# Nanobody mutations at the surface of SdhE

The starting design is a 117-residue nanobody (VHH) that the modelling cannot seat on its target with any confidence. That target is the FAD assembly factor SdhE from Alphaproteobacteria.

Target sequence: MGNSKEKKIKKLIFRSMHRGTKEMDIILGNFANKYLHNFSDDELNEFATILEIPDDILFNWYMKKSNIPEIYKTKILKLIMNFKVAS

Starting nanobody: QVQLAESGGGLVQPGGSLRLSCSASGGDFDLRAAGWYRQAPGKQRELVASIFGLRNPKTNYADSVKGRFTISRDNVEKRVYLEMNNLKPEDTAVYYCNAYIRGVNYWGQGTQVTVSS

Backbone model:
Amino acid sequence: MGNSKEKKIKKLIFRSMHRGTKEMDIILGNFANKYLHNFSDDELNEFATILEIPDDILFNWYMKKSNIPEIYKTKILKLIMNFKVAS
Amino acid sequence: QVQLAESGGGLVQPGGSLRLSCSASGGDFDLRAAGWYRQAPGKQRELVASIFGLRNPKTNYADSVKGRFTISRDNVEKRVYLEMNNLKPEDTAVYYCNAYIRGVNYWGQGTQVTVSS
């Protein structure tokens, strides 16, 4: 644990909120704020990898406009895709 | 047009090793999402190993190959590899390279791996 995990979480929250599209900033920003502090290091690394995916692809998956390829199907991505933003 | 080509298959004895290579060509793209599938006679094609992400790569493996197979990637040369160690007869299959590029799945033609005494 320790300081490096908390710094990683803060960086990931920042990246989640500053992606450049309003929809994905809201979805990923709210997700990160809700979940990342409870993630293991492995789950944080998986989340970091998911943030590399372009917003148009992520949003099409989130809106169910296209199927998620098997090689992207992970526990954390599934959690993101089923995440509902309150409001 | 994007093309994937596998190589490195062959006949090996149980306990042996092979290294499969997949070469991607035909455009300006990266291999941020790629993997290896296999299909044995009479069975459905199954995911063996996958890698996605450029800076923070995430790998996944089928339970039957964990600890024996290693996927890796060279993004500069646009190649994906599968190092297969401690091969067993049940690993016998045609192995296919797969890449997901700009929303489209691409497949190679496959390379035969046969594990037999």

All structures and effects on binding described here are computed judgments of a modelled interface, and none is measured. Residues are numbered sequentially along each chain, not by an antibody scheme. Each variant is compared with the parent sequence, the best design up to that point.

## The binder's loops around target E52 and I71

Is R55I, in CDR2, bad news for predicted binding?

Prediction: No, it is good news. The binder now takes a defined position, with I55 resting against target E52 and hydrogen-bonding to it through the backbone. That bond needs no particular side chain, so isoleucine may help by replacing a long, flexible arginine with a compact surface for packing. R55I joins the parent sequence.

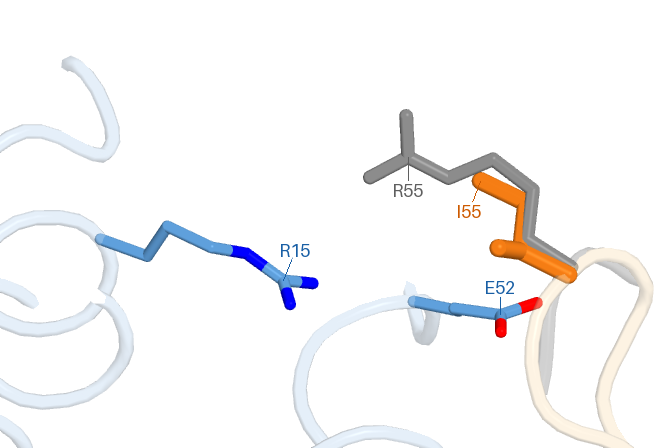
R55I is shown near target R15 and E52, with the old side chain gray, the new one orange and target residues blue. Here and below, any dashes link polar atoms that lie close in one sampled model; a bond that most other predictions lack is treated as absent in the text.

Would R32Y, in CDR1, make a stronger or a weaker predicted binder?

Prediction: Weaker, it seems. Binder R32 hydrogen-bonds to the backbone of target E52, whereas the tyrosine variant has no reliable placement. A broad, rigid ring may be hard to accommodate here. R32 stays.

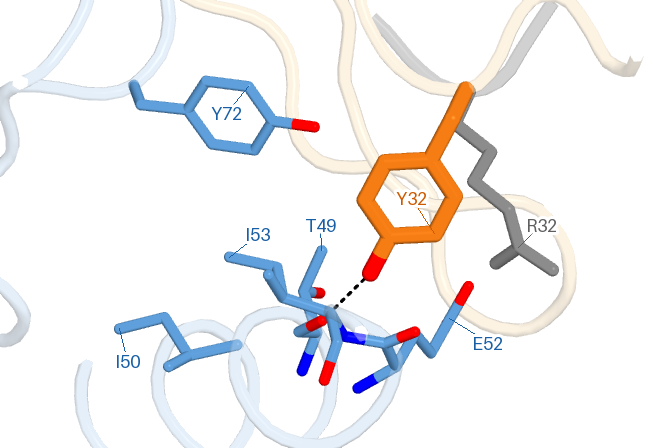
R32Y is shown with target T49, E52, I53 and Y72.

Is S50Y, in CDR2, expected to retain, exceed or fall short of the parent's binding?

Prediction: It falls far short. The binder's small S50 lies against target I71, and with tyrosine the docking becomes uncertain. The ring probably needs more room than this contact allows, and serine is kept.

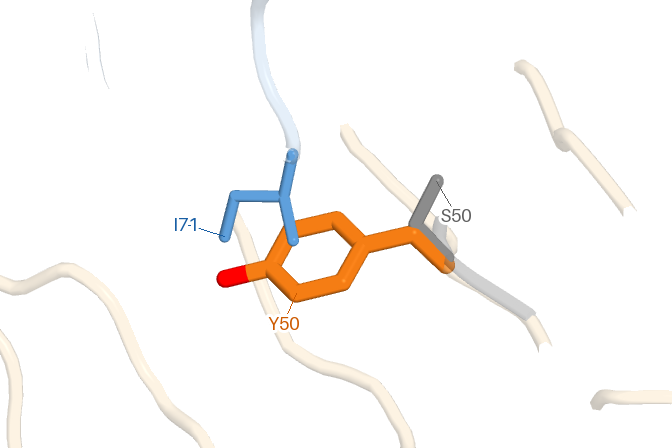
The S50Y variant is laid onto the parent's pose beside target I71.

Would N98S, in CDR3, disrupt modelled binding?

Prediction: No, binding looks undisturbed. Binder N98 only grazes target I71, and the shorter serine makes no consistent contact, so there appears to be little to lose. With no gain either, the parent sequence keeps N98.

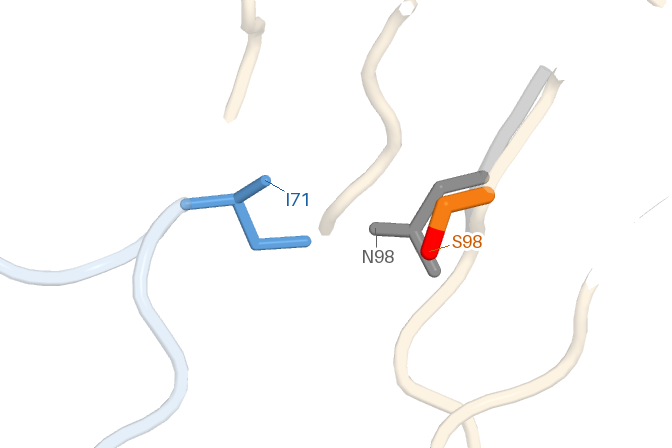
N98S is shown beside target I71.

What does F52I, in CDR2, do to predicted affinity?

Prediction: It raises it greatly. Binder F52 lies against target T49, Y72 and T74, while isoleucine keeps T49 and Y72 and trades T74 for I71. Its compact, branched shape plausibly suits this largely nonpolar patch better. The gain comes even though binder A33 leaves target I71 and binder I55 stops packing against target E52. F52I is carried forward.

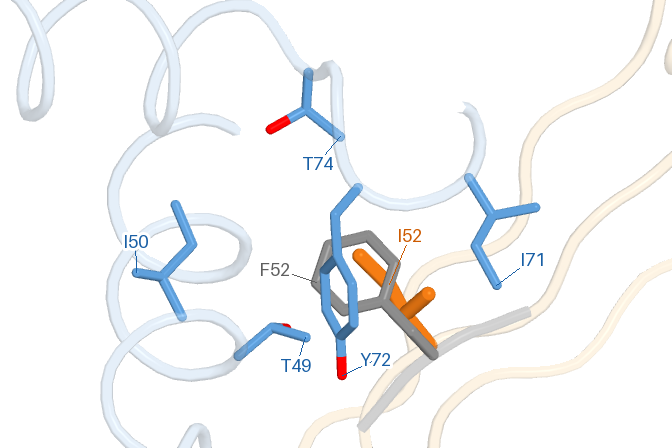
F52I is shown among target T49, I71, Y72 and T74.

## Contacts along target W61 and the stretch from E46 to E52

Is R32L/Y100L, spanning CDR1 and CDR3, bad news for predicted binding?

Prediction: Yes, very bad news. In the parent, binder R32 bonds to the backbone of target E52, and binder Y100 hydrogen-bonds to target W61 while nestling against W61, P69 and Y72. Leucine side chains can form neither bond, and the complex loses its defined arrangement. The two effects cannot be separated, and both mutations are dropped.

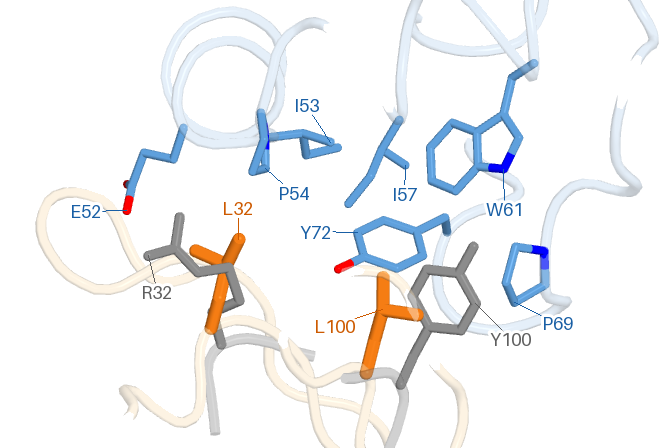
R32L/Y100L is shown with target E52, W61, P69 and Y72.

Would N56D, in CDR2, make a stronger or a weaker predicted binder?

Prediction: Much weaker, it seems. Binder N56 lies against target A48 and T49, makes backbone hydrogen bonds with T49 and E52, and forms a further hydrogen bond to E52. Aspartate only skims these residues, and the bond from binder framework residue Y37 to target E70 disappears too. The likely cause is that a hydrogen-bond donor gives way to a negative charge beside a glutamate. N56 stays.

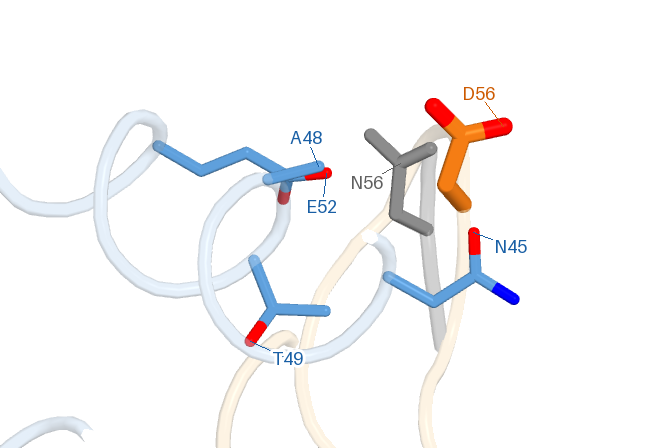
N56D is shown with target A48, T49 and E52.

Is Y100I/N105Y, both in CDR3, expected to retain, exceed or fall short of the parent's binding?

Prediction: It falls far short. The variant has no dependable position on the target. Binder N105 only brushes target P69 in the parent, so losing Y100's ring and its bond to target W61 is the more obvious suspect, although the new tyrosine could also interfere. Neither mutation is kept.

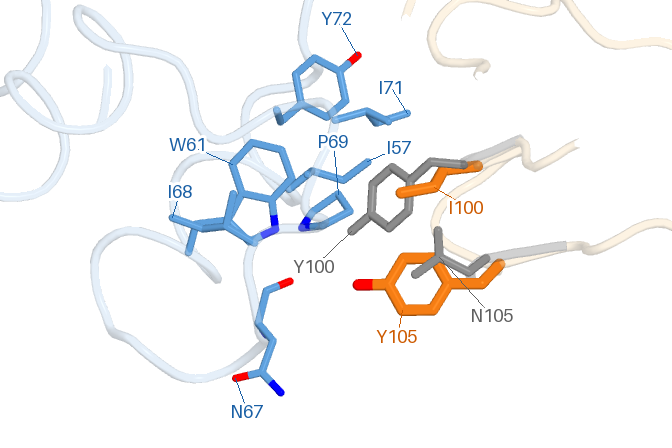
The Y100I/N105Y variant is laid onto the parent's pose near target W61, P69 and Y72.

Would R32P/K58L, spanning CDR1 and CDR2, disrupt modelled binding?

Prediction: No, it enhances binding. Binder P32 gives up arginine's bond to the backbone of target E52 and just grazes target Y72, so that bond appears dispensable. Binder L58 rests against target E46 as lysine does, and binder I55 regains its packing with target E52. Proline may stiffen CDR1 and leucine may offer a better packing surface, but neither can be credited alone. Both enter the parent sequence.

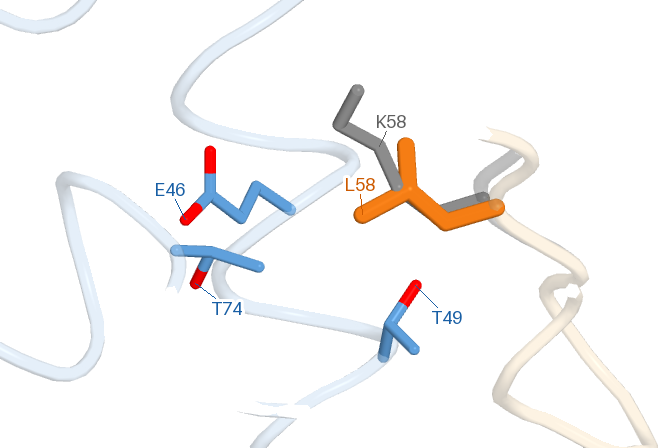
The K58L mutation of this pair is shown with target E46, T49 and T74.

## Binder positions 52 and 53

What does I52Y/G53D, in CDR2, do to predicted affinity?

Prediction: It lowers it sharply. Binder Y52 keeps isoleucine's contacts with target I71 and Y72 but loses T49, and binder D53 lacks even glycine's light touch on target T49 and E52.

The binder also shifts. Its A33 leaves target Y72 and its L47 leaves target E70. Binder Y37 and N98 now press against E70, with Y37's hydrogen bond moving to that residue's backbone. Added bulk, a negative charge near target E52, or both could be responsible. The pair is discarded.

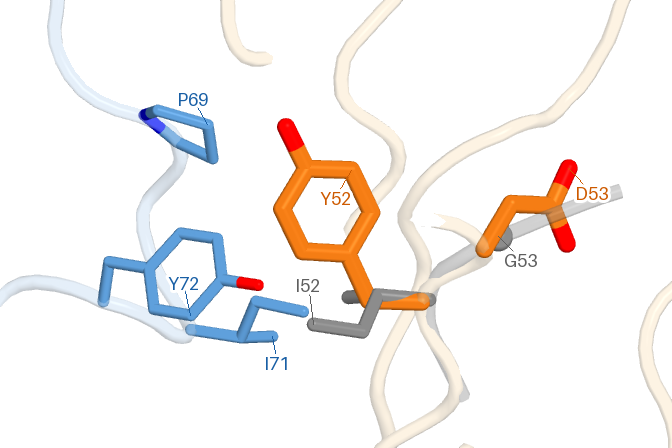
I52Y/G53D is shown near target P69, I71 and Y72, with the old binder laid onto the new pose.

Is I52W bad news for predicted binding?

Prediction: Yes, very bad news. Binder I52 contacts target T49, I71 and Y72, whereas tryptophan spreads over T49, I50, I53, Y72 and T74 and hydrogen-bonds to the backbone of I71. Binder A33 and Y37 also reach target I71, and binder L58 reaches target T49.

However, binder Y37 loses its bond to target E70, and binder N56 comes away from target A48. The large ring seems to win its contacts by unsettling its neighbors, so I52 stays.

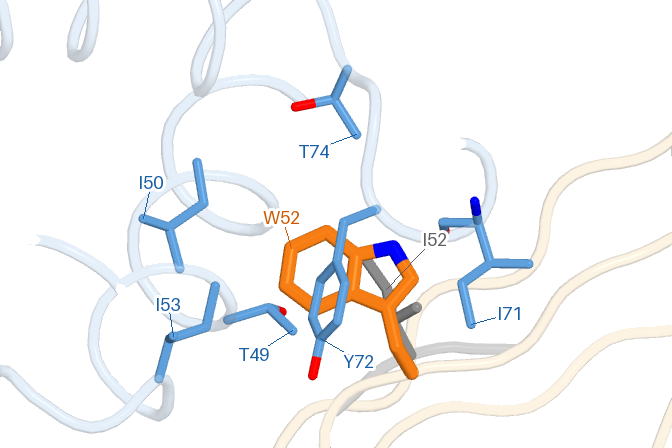
I52W is shown among target T49, I50, I53, I71, Y72 and T74.

Would I52L make a stronger or a weaker predicted binder?

Prediction: Weaker, it seems. Leucine holds on to target I71 and Y72 but misses T49. Binder N56 also stops packing against T49, while binder L58 picks it up, and binder Y37 trades its bond to target E70 for contact with I71. Leucine and isoleucine are the same size, which suggests that branching close to the backbone matters here. I52 is retained.

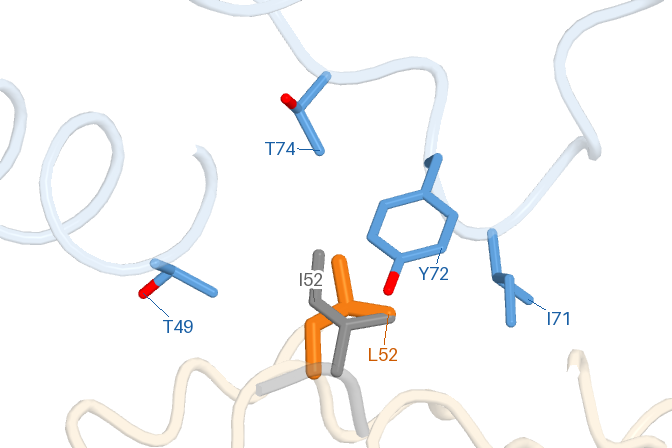
I52L is shown with target T49, I71, Y72 and T74.

## CDR3 and CDR2 across the interface

Is R102F, in CDR3, expected to retain, exceed or fall short of the parent's binding?

Prediction: It falls short. Arginine and phenylalanine alike only brush target I57, so the local contacts do not explain the result. Elsewhere, binder Y37 again exchanges its bond to target E70 for contact with I71. R102 stays.

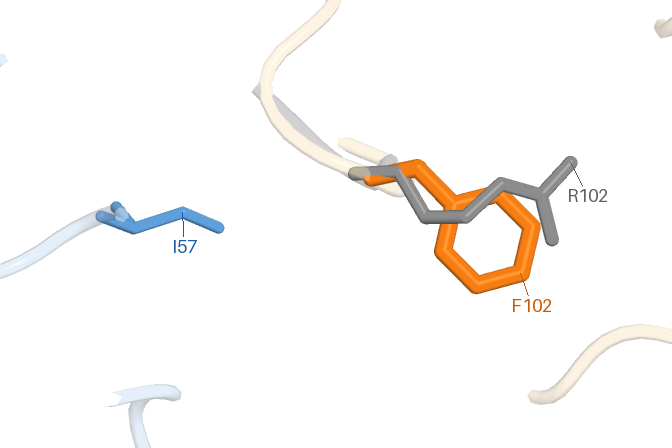
R102F is shown beside target I57.

Would G53N, in CDR2, disrupt modelled binding?

Prediction: Yes, severely. Binder G53 lightly touches target T49 and E52, and with asparagine the binder no longer docks convincingly. Since asparagine is neutral, this position may lack room for a side chain or need a backbone shape that favors glycine. Either would also fit the I52Y/G53D result. G53 is kept.

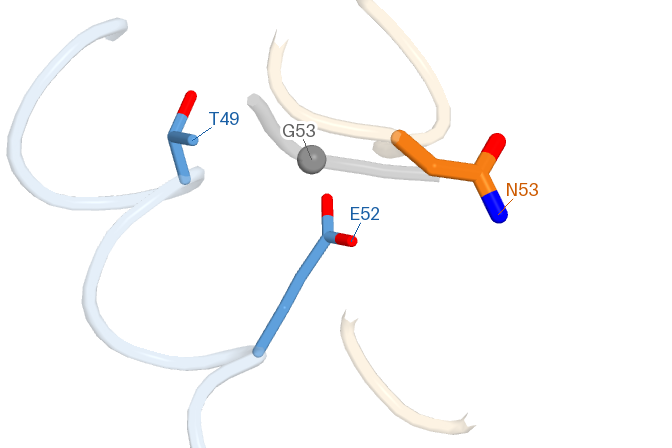
The G53N variant is laid onto the parent's pose near target T49 and E52.

What does L58F, in CDR2, do to predicted affinity?

Prediction: It lowers it. Phenylalanine keeps leucine's contact with target E46 and extends to T49 and T74. Meanwhile binder I52 loses target I71, which binder Y37 now touches. The ring may nudge I52 out of its preferred seat, and L58 remains.

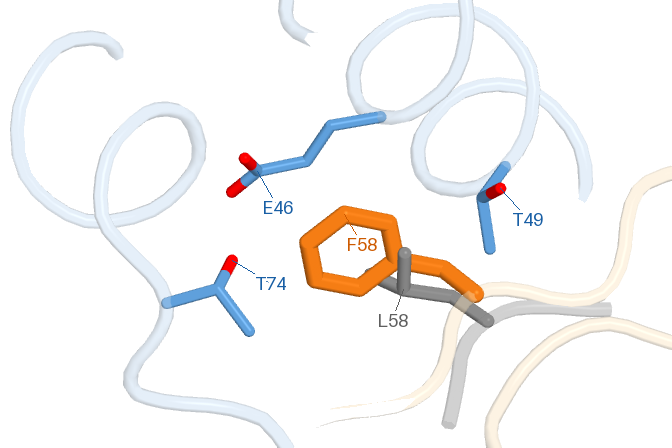
L58F is shown with target E46, T49 and T74.

Is Y100G, in CDR3, bad news for predicted binding?

Prediction: Yes, very bad news. Glycine removes the hydrogen bond to target W61 and the ring that lies against W61, P69 and Y72, leaving the binder without a trustworthy placement. This single mutation supports the idea that losing Y100 also hurts the two double variants that replace it. Y100 stays.

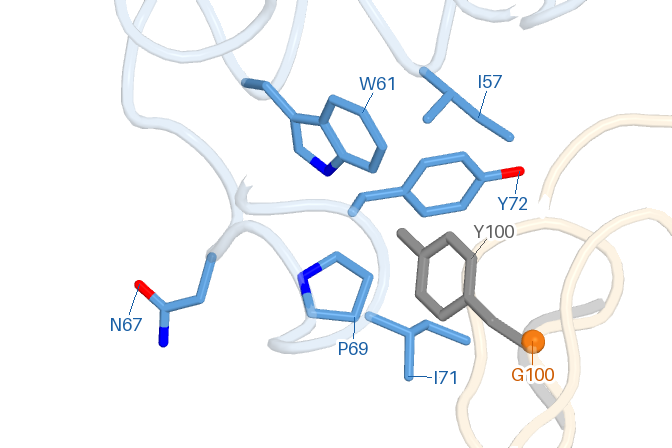
Y100G is shown with target W61, P69 and Y72.

## What SdhE wants from a binder

The best design carries R32P/F52I/R55I/K58L. It has a confidently modelled interface and is predicted to bind far better than the start.

Final nanobody: QVQLAESGGGLVQPGGSLRLSCSASGGDFDLPAAGWYRQAPGKQRELVASIIGLINPLTNYADSVKGRFTISRDNVEKRVYLEMNNLKPEDTAVYYCNAYIRGVNYWGQGTQVTVSS

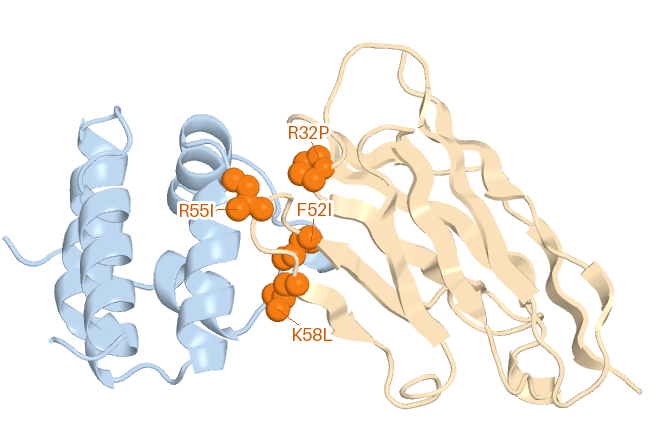
The final complex is shown with the target pale blue, the binder pale orange and the side chains that differ from the start as orange spheres.

The predictions favor a CDR2 that fits closely against the target's helical A48, T49 and E52. Binder N56 supplies a neutral amide and several hydrogen bonds, L54 and I55 bond to target E52 through the backbone, and position 53 does best as glycine. Aliphatic side chains suit binder positions 55 and 58, although L58 beside target E46 and P32 in CDR1 are supported only as a pair.

Around target I71 and Y72, the predictions favor isoleucine at binder position 52 and a small residue such as serine at 50. Binder A33 lies against target Y72, framework L47 covers target E70 and I71, and framework Y37 makes a bond to E70 that several weaker-predicted variants lose. In CDR3, tyrosine at 100 offers both a ring and a hydrogen-bonding group to the target's W61, P69 and Y72 patch.

The predictions argue against a negative charge at binder position 56, replacing G53 or Y100, and aromatic rings at binder positions 32, 50, 52, 58 and 102. On this surface, a side chain that fits without disturbing its neighbors tends to fare better than a larger one that touches more of the target.